# A nanobody against a MerR family regulator

The target is a MerR family DNA-binding transcriptional regulator from Nocardiopsaceae.

Target sequence: MSGADLDIHPDMYATTGEAARLLGVSPSTLRRWARQGHVRHLTDPNGWRLYRGGDIDELNAALNEGREAAR

Starting nanobody, numbered sequentially along the chain: QVQLQESGGGLVQAGGSLRLSCAASERIRGLVSVGWFRQAPGREREFLAQILWRSGTAYYAESVKDRTTISRDNAKNTVYLEMNNLNADDTGIYFCAADVVDPDDPDYLVSYWGQGTQVTVSS

Every structure and every effect on binding described here is computed rather than measured.

## CDR1 and CDR2 along the acidic helix

The starting nanobody is our first template, and the first design makes two replacements in it, G30L and L52N. Gly30 hydrogen-bonds through its backbone to the target's Glu65, while Leu52 lies against target Asp55 and Glu58. Given this pair, the design is expected to fall short of the template in binding.

Leu30 now rests on target Glu65 and Gly66, Asn52 hydrogen-bonds to Asp55, and the binder's Phe47 reaches target Arg40. However, the backbone bond at position 30 goes, as do the salt bridge from binder Arg27 to Glu65 and the packing of binder Arg29. CDR1 may be displaced, though the two replacements cannot be judged separately.

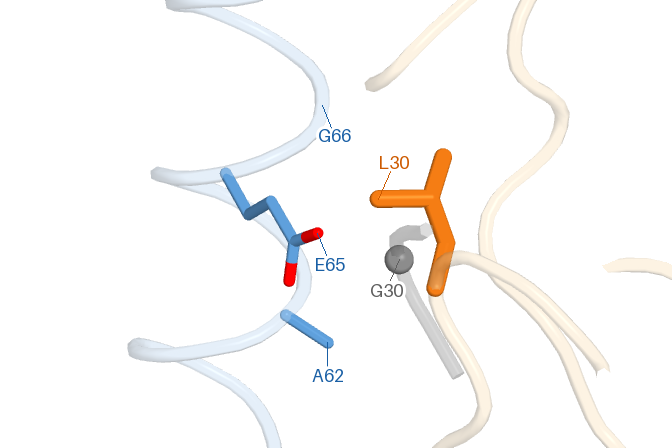
G30L beside target Ala62, Glu65 and Gly66, with the old residue in gray, the new in orange and the target in blue. Here and below, any dashes link polar atoms that lie close in one sampled model; the text goes by what most predictions agree on, which may be fewer bonds.

## CDR3 at Arg32, Trp33 and His38 of the target

D107Y replaces an aspartate whose backbone hydrogen-bonds to target Arg32 and Trp33. When it is applied, predicted binding weakens greatly. The nanobody can no longer be placed reliably, so there are no new contacts to read. Perhaps the aspartate helps the loop present its backbone to the target.

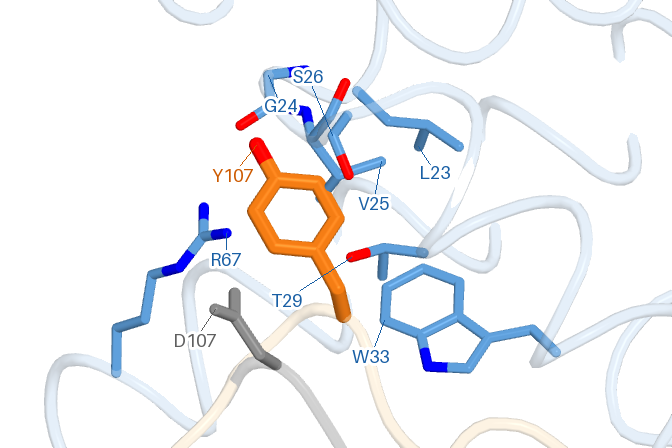
D107Y laid onto the template's pose, near target Thr29, Trp33 and Arg67.

The binder's Leu109 sits against target Trp33 and His38 and makes a backbone hydrogen bond to the histidine. The L109Y design is predicted to bind worse than the template. Tyrosine keeps those contacts, adds a bond to the His38 backbone and reaches target Leu59. Meanwhile, binder Asp99 loses its hydrogen bond to His38, and binder Arg29 and Val32 lose some packing, so the ring probably fits at its neighbours' expense.

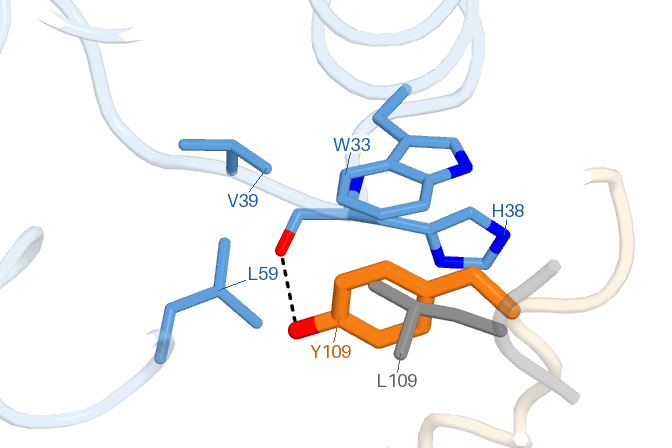
L109Y among target Trp33, His38, Val39 and Leu59.

## CDR2 around the target's Glu58

L52Y puts an aromatic ring where leucine lies over target Asp55 and Glu58. The computed verdict is that it destabilizes binding. Tyrosine covers the same two residues, but the salt bridge between binder Arg54 and Glu58 disappears, which suggests that the ring crowds the groups around that glutamate.

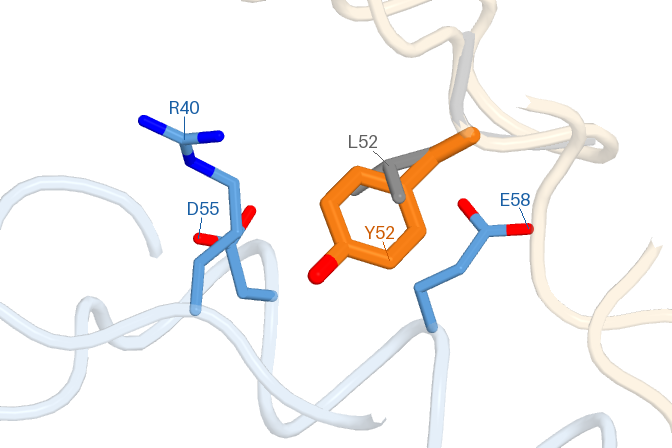
L52Y near target Arg40, Asp55 and Glu58.

S55G removes the side chain of a serine that holds target Glu58 through both its hydroxyl and its backbone. Modelled binding afterwards is far worse than the template's. Glycine retains only the backbone bond. In addition, binder Trp53 loses its backbone bond to Glu58, and binder Arg54 loses its Glu58 salt bridge and its contact with target Ala62. The serine seems to organize the whole turn around the carboxylate.

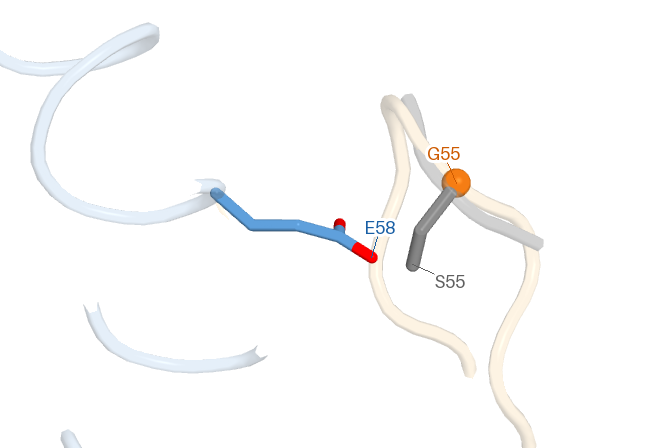
S55G beside target Glu58.

## CDR3 beside the target's Trp33

D107F places phenylalanine at the aspartate whose main chain bonds to target Arg32 and Trp33. On this prediction, it would make binding much weaker. As with tyrosine, no dependable arrangement of the complex emerges. Tyrosine's hydroxyl is therefore unlikely to be the problem, leaving ring bulk or the loss of the small acidic side chain as plausible causes.

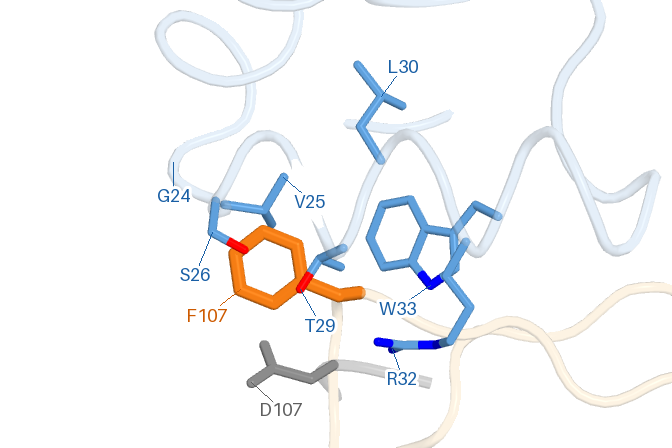
D107F superimposed on the template's pose, near target Thr29, Arg32 and Trp33.

## CDR2 from the target's Arg40 to its acidic helix

Y59W enlarges a tyrosine that leans on target Arg40 and Asp55 and hydrogen-bonds to the aspartate. With this replacement, the design is expected to bind far less well than the template. Tryptophan touches only Arg40, and binder Gln50 loses its hydrogen bond to that arginine. The indole apparently cannot put its donor where the hydroxyl sits.

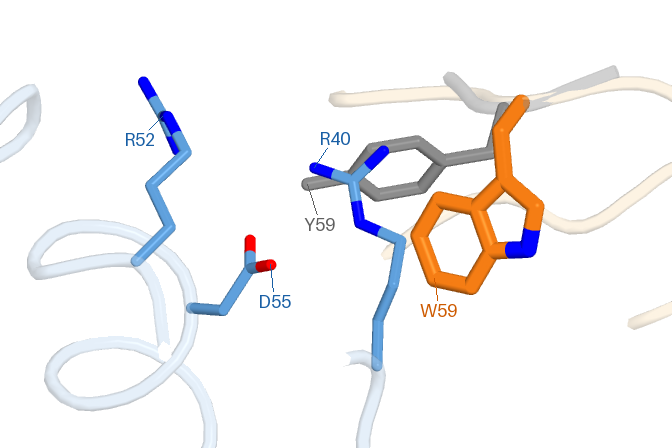
Y59W with target Arg40, Arg52 and Asp55.

R54L takes away an arginine that forms salt bridges with target Glu58 and Glu65 and lies across Ala61 and Ala62 between them. Once it is applied, the modelled grip on the target weakens. Leucine keeps only the backbone bond and packing at Glu58, presumably lacking the length and charge to span two acids two helical turns apart.

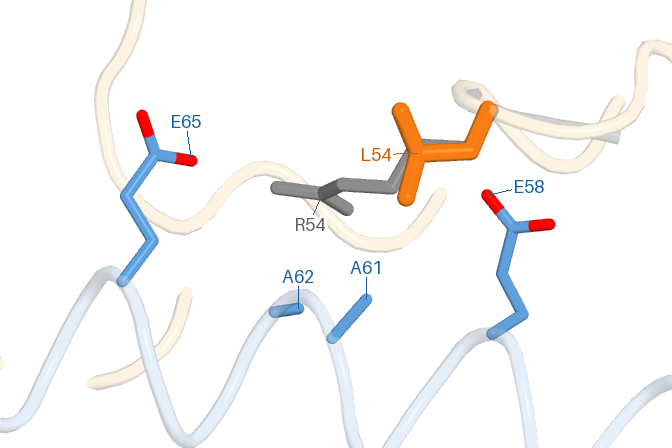
R54L along target Glu58, Ala61, Ala62 and Glu65.

L52I swaps the leucine over target Asp55 and Glu58 for its isomer. This design is predicted to bind far worse, and its position on the target becomes uncertain, so contacts cannot explain the drop. Branching next to the backbone may distort the base of CDR2, in which case shape matters here beyond hydrophobicity.

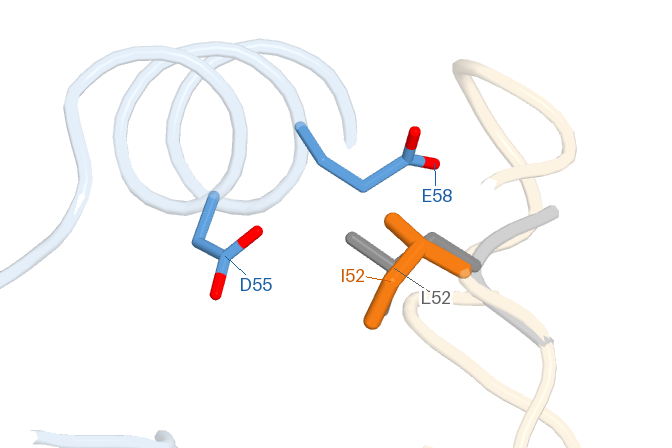
L52I laid onto the template's pose, beside target Asp55 and Glu58.

Y59V strips away the ring and hydroxyl that meet target Arg40 and Asp55. The prediction marks it as strongly destabilizing for binding, with no trustworthy placement of the nanobody. Valine is probably too short to cover either partner, and its side chain cannot hydrogen-bond.

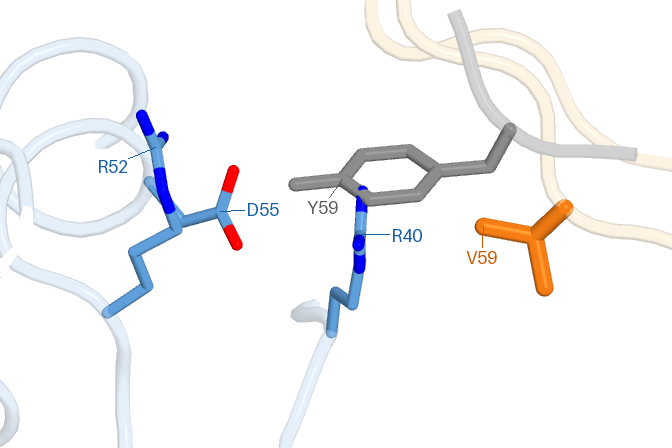
Y59V near target Arg40, Arg52 and Asp55.

## The edges of CDR3

The template is still the starting sequence, in which Pro106 rests against target Arg67. After P106L, predicted binding is better, and this design becomes the template. Leucine keeps Arg67 and extends onto target Gly66, although binder Val101 leaves Gly66 and binder Arg29 leaves target Ala69. A glycine exposes the backbone of its helix, and leucine may cover that surface well. Releasing proline's constraint on the loop could also contribute.

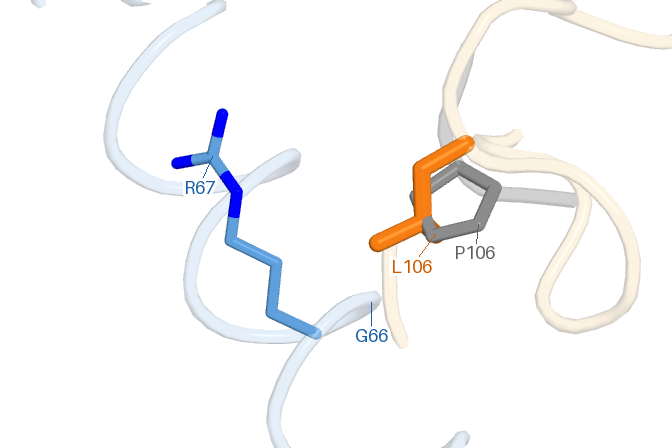
P106L beside target Gly66 and Arg67.

S111R lengthens a serine that only grazes target His38. By this prediction, binding would be about the same, so the replacement is not carried forward. Arginine gains a hydrogen bond to the backbone of target Gly37, but such a peripheral bond may scarcely repay the cost of ordering a flexible side chain.

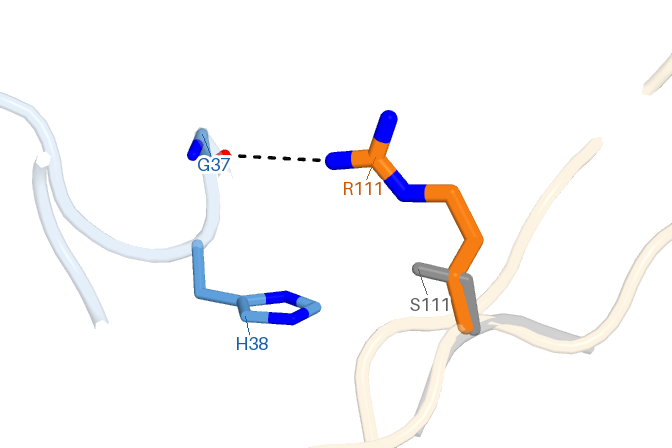
S111R near target Gly37 and His38.

## The target's Arg40 and Asp55

Y59F deletes just the hydroxyl from the tyrosine that contacts target Arg40 and bonds to Asp55. Given this replacement, binding is expected to fall below the template's. The ring stays on Arg40 but loses Asp55 altogether, while binder Arg29 regains target Ala69. This is the cleanest indication that the hydroxyl itself contributes.

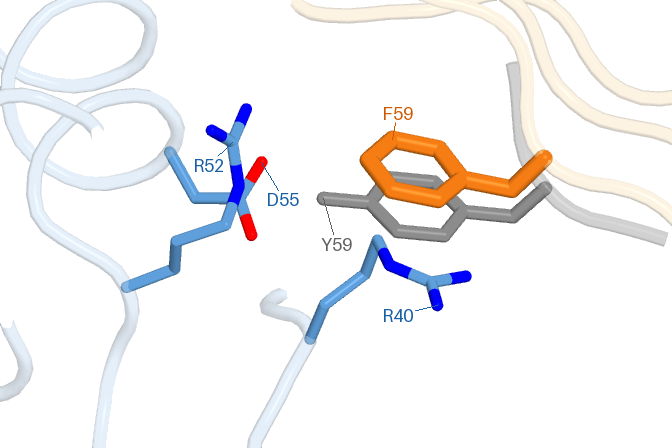
Y59F with target Arg40, Arg52 and Asp55.

Y59D puts an acid in place of the same tyrosine, between target Arg40 and Asp55. When it is applied, computed binding weakens sharply. Aspartate touches Arg40 and forms a salt bridge with it, but the Asp55 contacts and binder Gln50's bond to Arg40 are lost. Repulsion from Asp55 may add to the cost. Tryptophan also breaks the Gln50 bond, whereas phenylalanine spares it, which could explain phenylalanine's milder penalty.

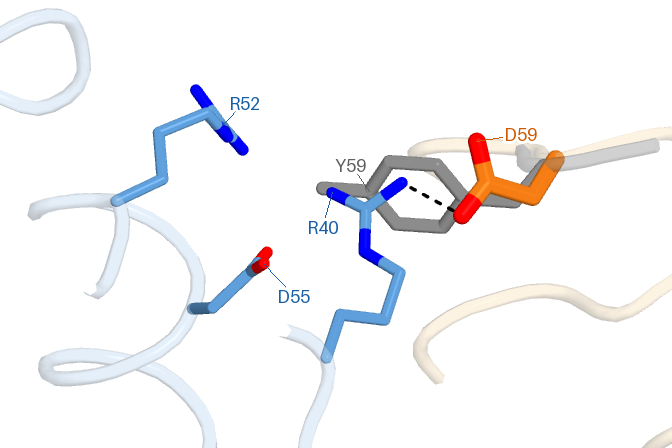
Y59D beside target Arg40, Arg52 and Asp55.

## The target's C-terminal helix and His38 loop

P103L changes a CDR3 proline that has no consistent contact with the target. The design is predicted to bind better, and it becomes the template, now carrying both P103L and P106L. Leu103 reaches target Ala69, probably extending the nonpolar cover that binder Leu106 gives this end of the helix.

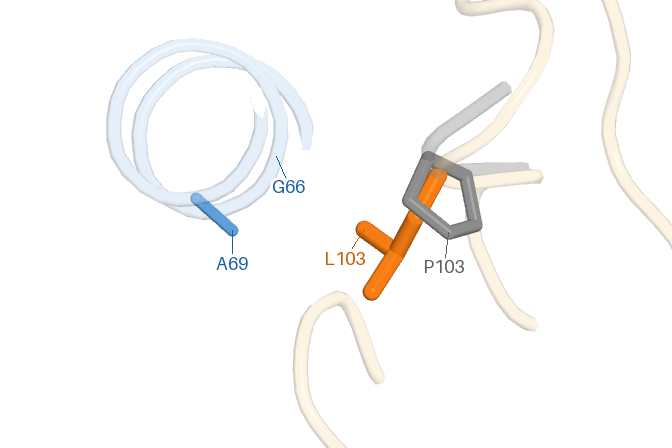
P103L near target Gly66 and Ala69.

L52F and L109M come together. In this template, Leu52 contacts target Asp55 and Glu58, while Leu109 touches target Trp33, His38 and Leu59 and bonds to His38 through its backbone. The pair is computed to destabilize binding and is not kept.

Phe52 adds contact with target Arg40, and Met109 retains the packing but loses the backbone bond. Binder Val32 leaves Leu59, and at Glu58 the binder loses both Trp53's backbone bond and Arg54's packing. That disturbance recalls L52Y, though either replacement could be responsible.

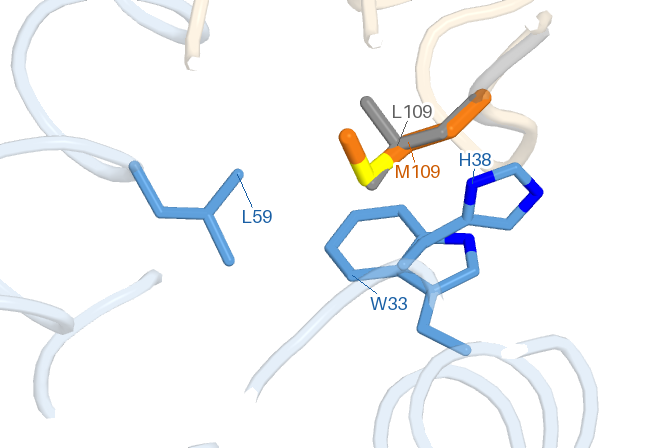
L109M among target Trp33, His38 and Leu59.

R29L and S111L alter two marginal positions: Arg29 by now only brushes target Glu65 and Ala69, and Ser111 skims target His38. Predicted binding after the pair is better than the template's, and both are carried forward. Leu29 settles against Glu65, while Leu111 remains at the fringe of His38. Packing along the glutamate's aliphatic stem is a possible reason, but neither replacement is tested alone, so the gain belongs to the pair.

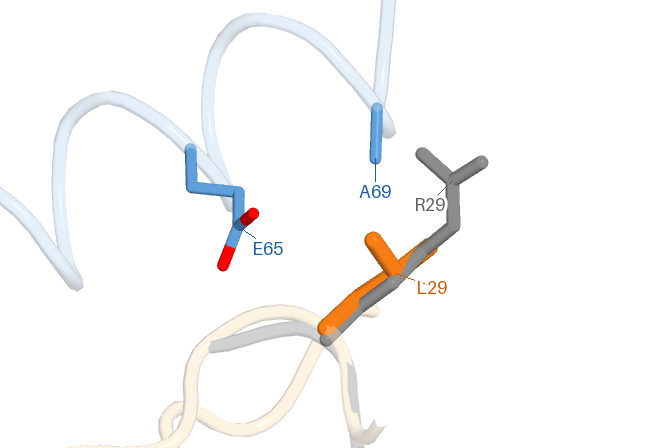
R29L beside target Glu65 and Ala69.

## CDR3 over the target's Arg32

Y108I replaces a tyrosine lying against target Arg32. On this prediction, it would make little difference to binding, and the template stays. Isoleucine makes only glancing contact with Arg32 and Trp33. Binder Asp107 picks up target Thr29, while binder Leu103 loses a contact it has acquired with target Gly66. These shifts may cancel, or the ring may simply contribute little.

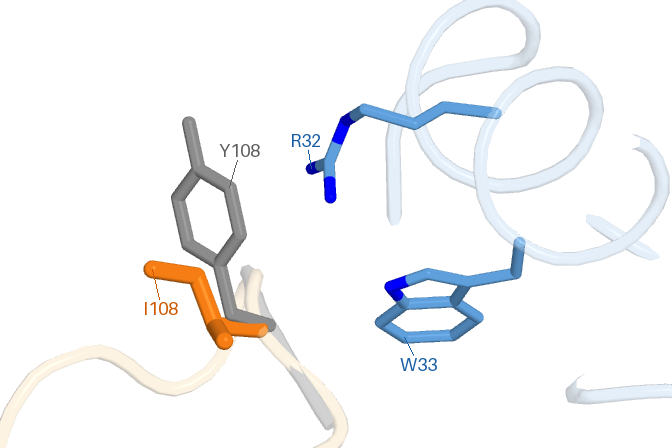
Y108I near target Arg32 and Trp33.

## The whole interface

The best design carries R29L, P103L, P106L and S111L. Its interface is modelled with confidence, and it is predicted to bind far better than the starting nanobody.

Final sequence: QVQLQESGGGLVQAGGSLRLSCAASERILGLVSVGWFRQAPGREREFLAQILWRSGTAYYAESVKDRTTISRDNAKNTVYLEMNNLNADDTGIYFCAADVVDLDDLDYLVLYWGQGTQVTVSS

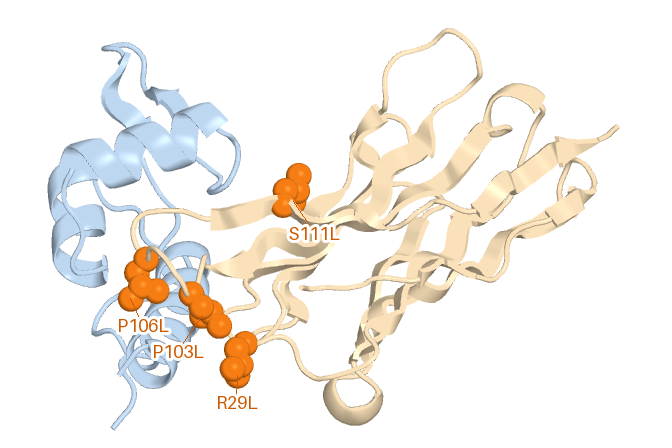
The final complex, with the target in pale blue, the nanobody in pale orange and the replaced side chains as orange spheres.

The predictions favor a binder that keeps CDR2 closely fitted to the target's acidic helix. That means a serine hydroxyl at binder position 55 for target Glu58, an arginine at 54 spanning Glu58 and Glu65, and a leucine at 52. Position 59 does best with tyrosine, its ring on target Arg40 and its hydroxyl on Asp55. In CDR3, they favor Asp107 and Leu109, whose backbones bond to the target's Arg32, Trp33 and His38 patch.

The predicted gains lie at the rim, with leucines at binder positions 103 and 106 covering target Gly66, Arg67 and Ala69, and with leucines at 29 and 111 taken together. Position 108 tolerates isoleucine, and 111 tolerates arginine. The predictions argue against aromatic rings at 52, 107 and 109, isoleucine at 52, and trading the established hydrogen bonds and salt bridges of CDR2 for a new local contact.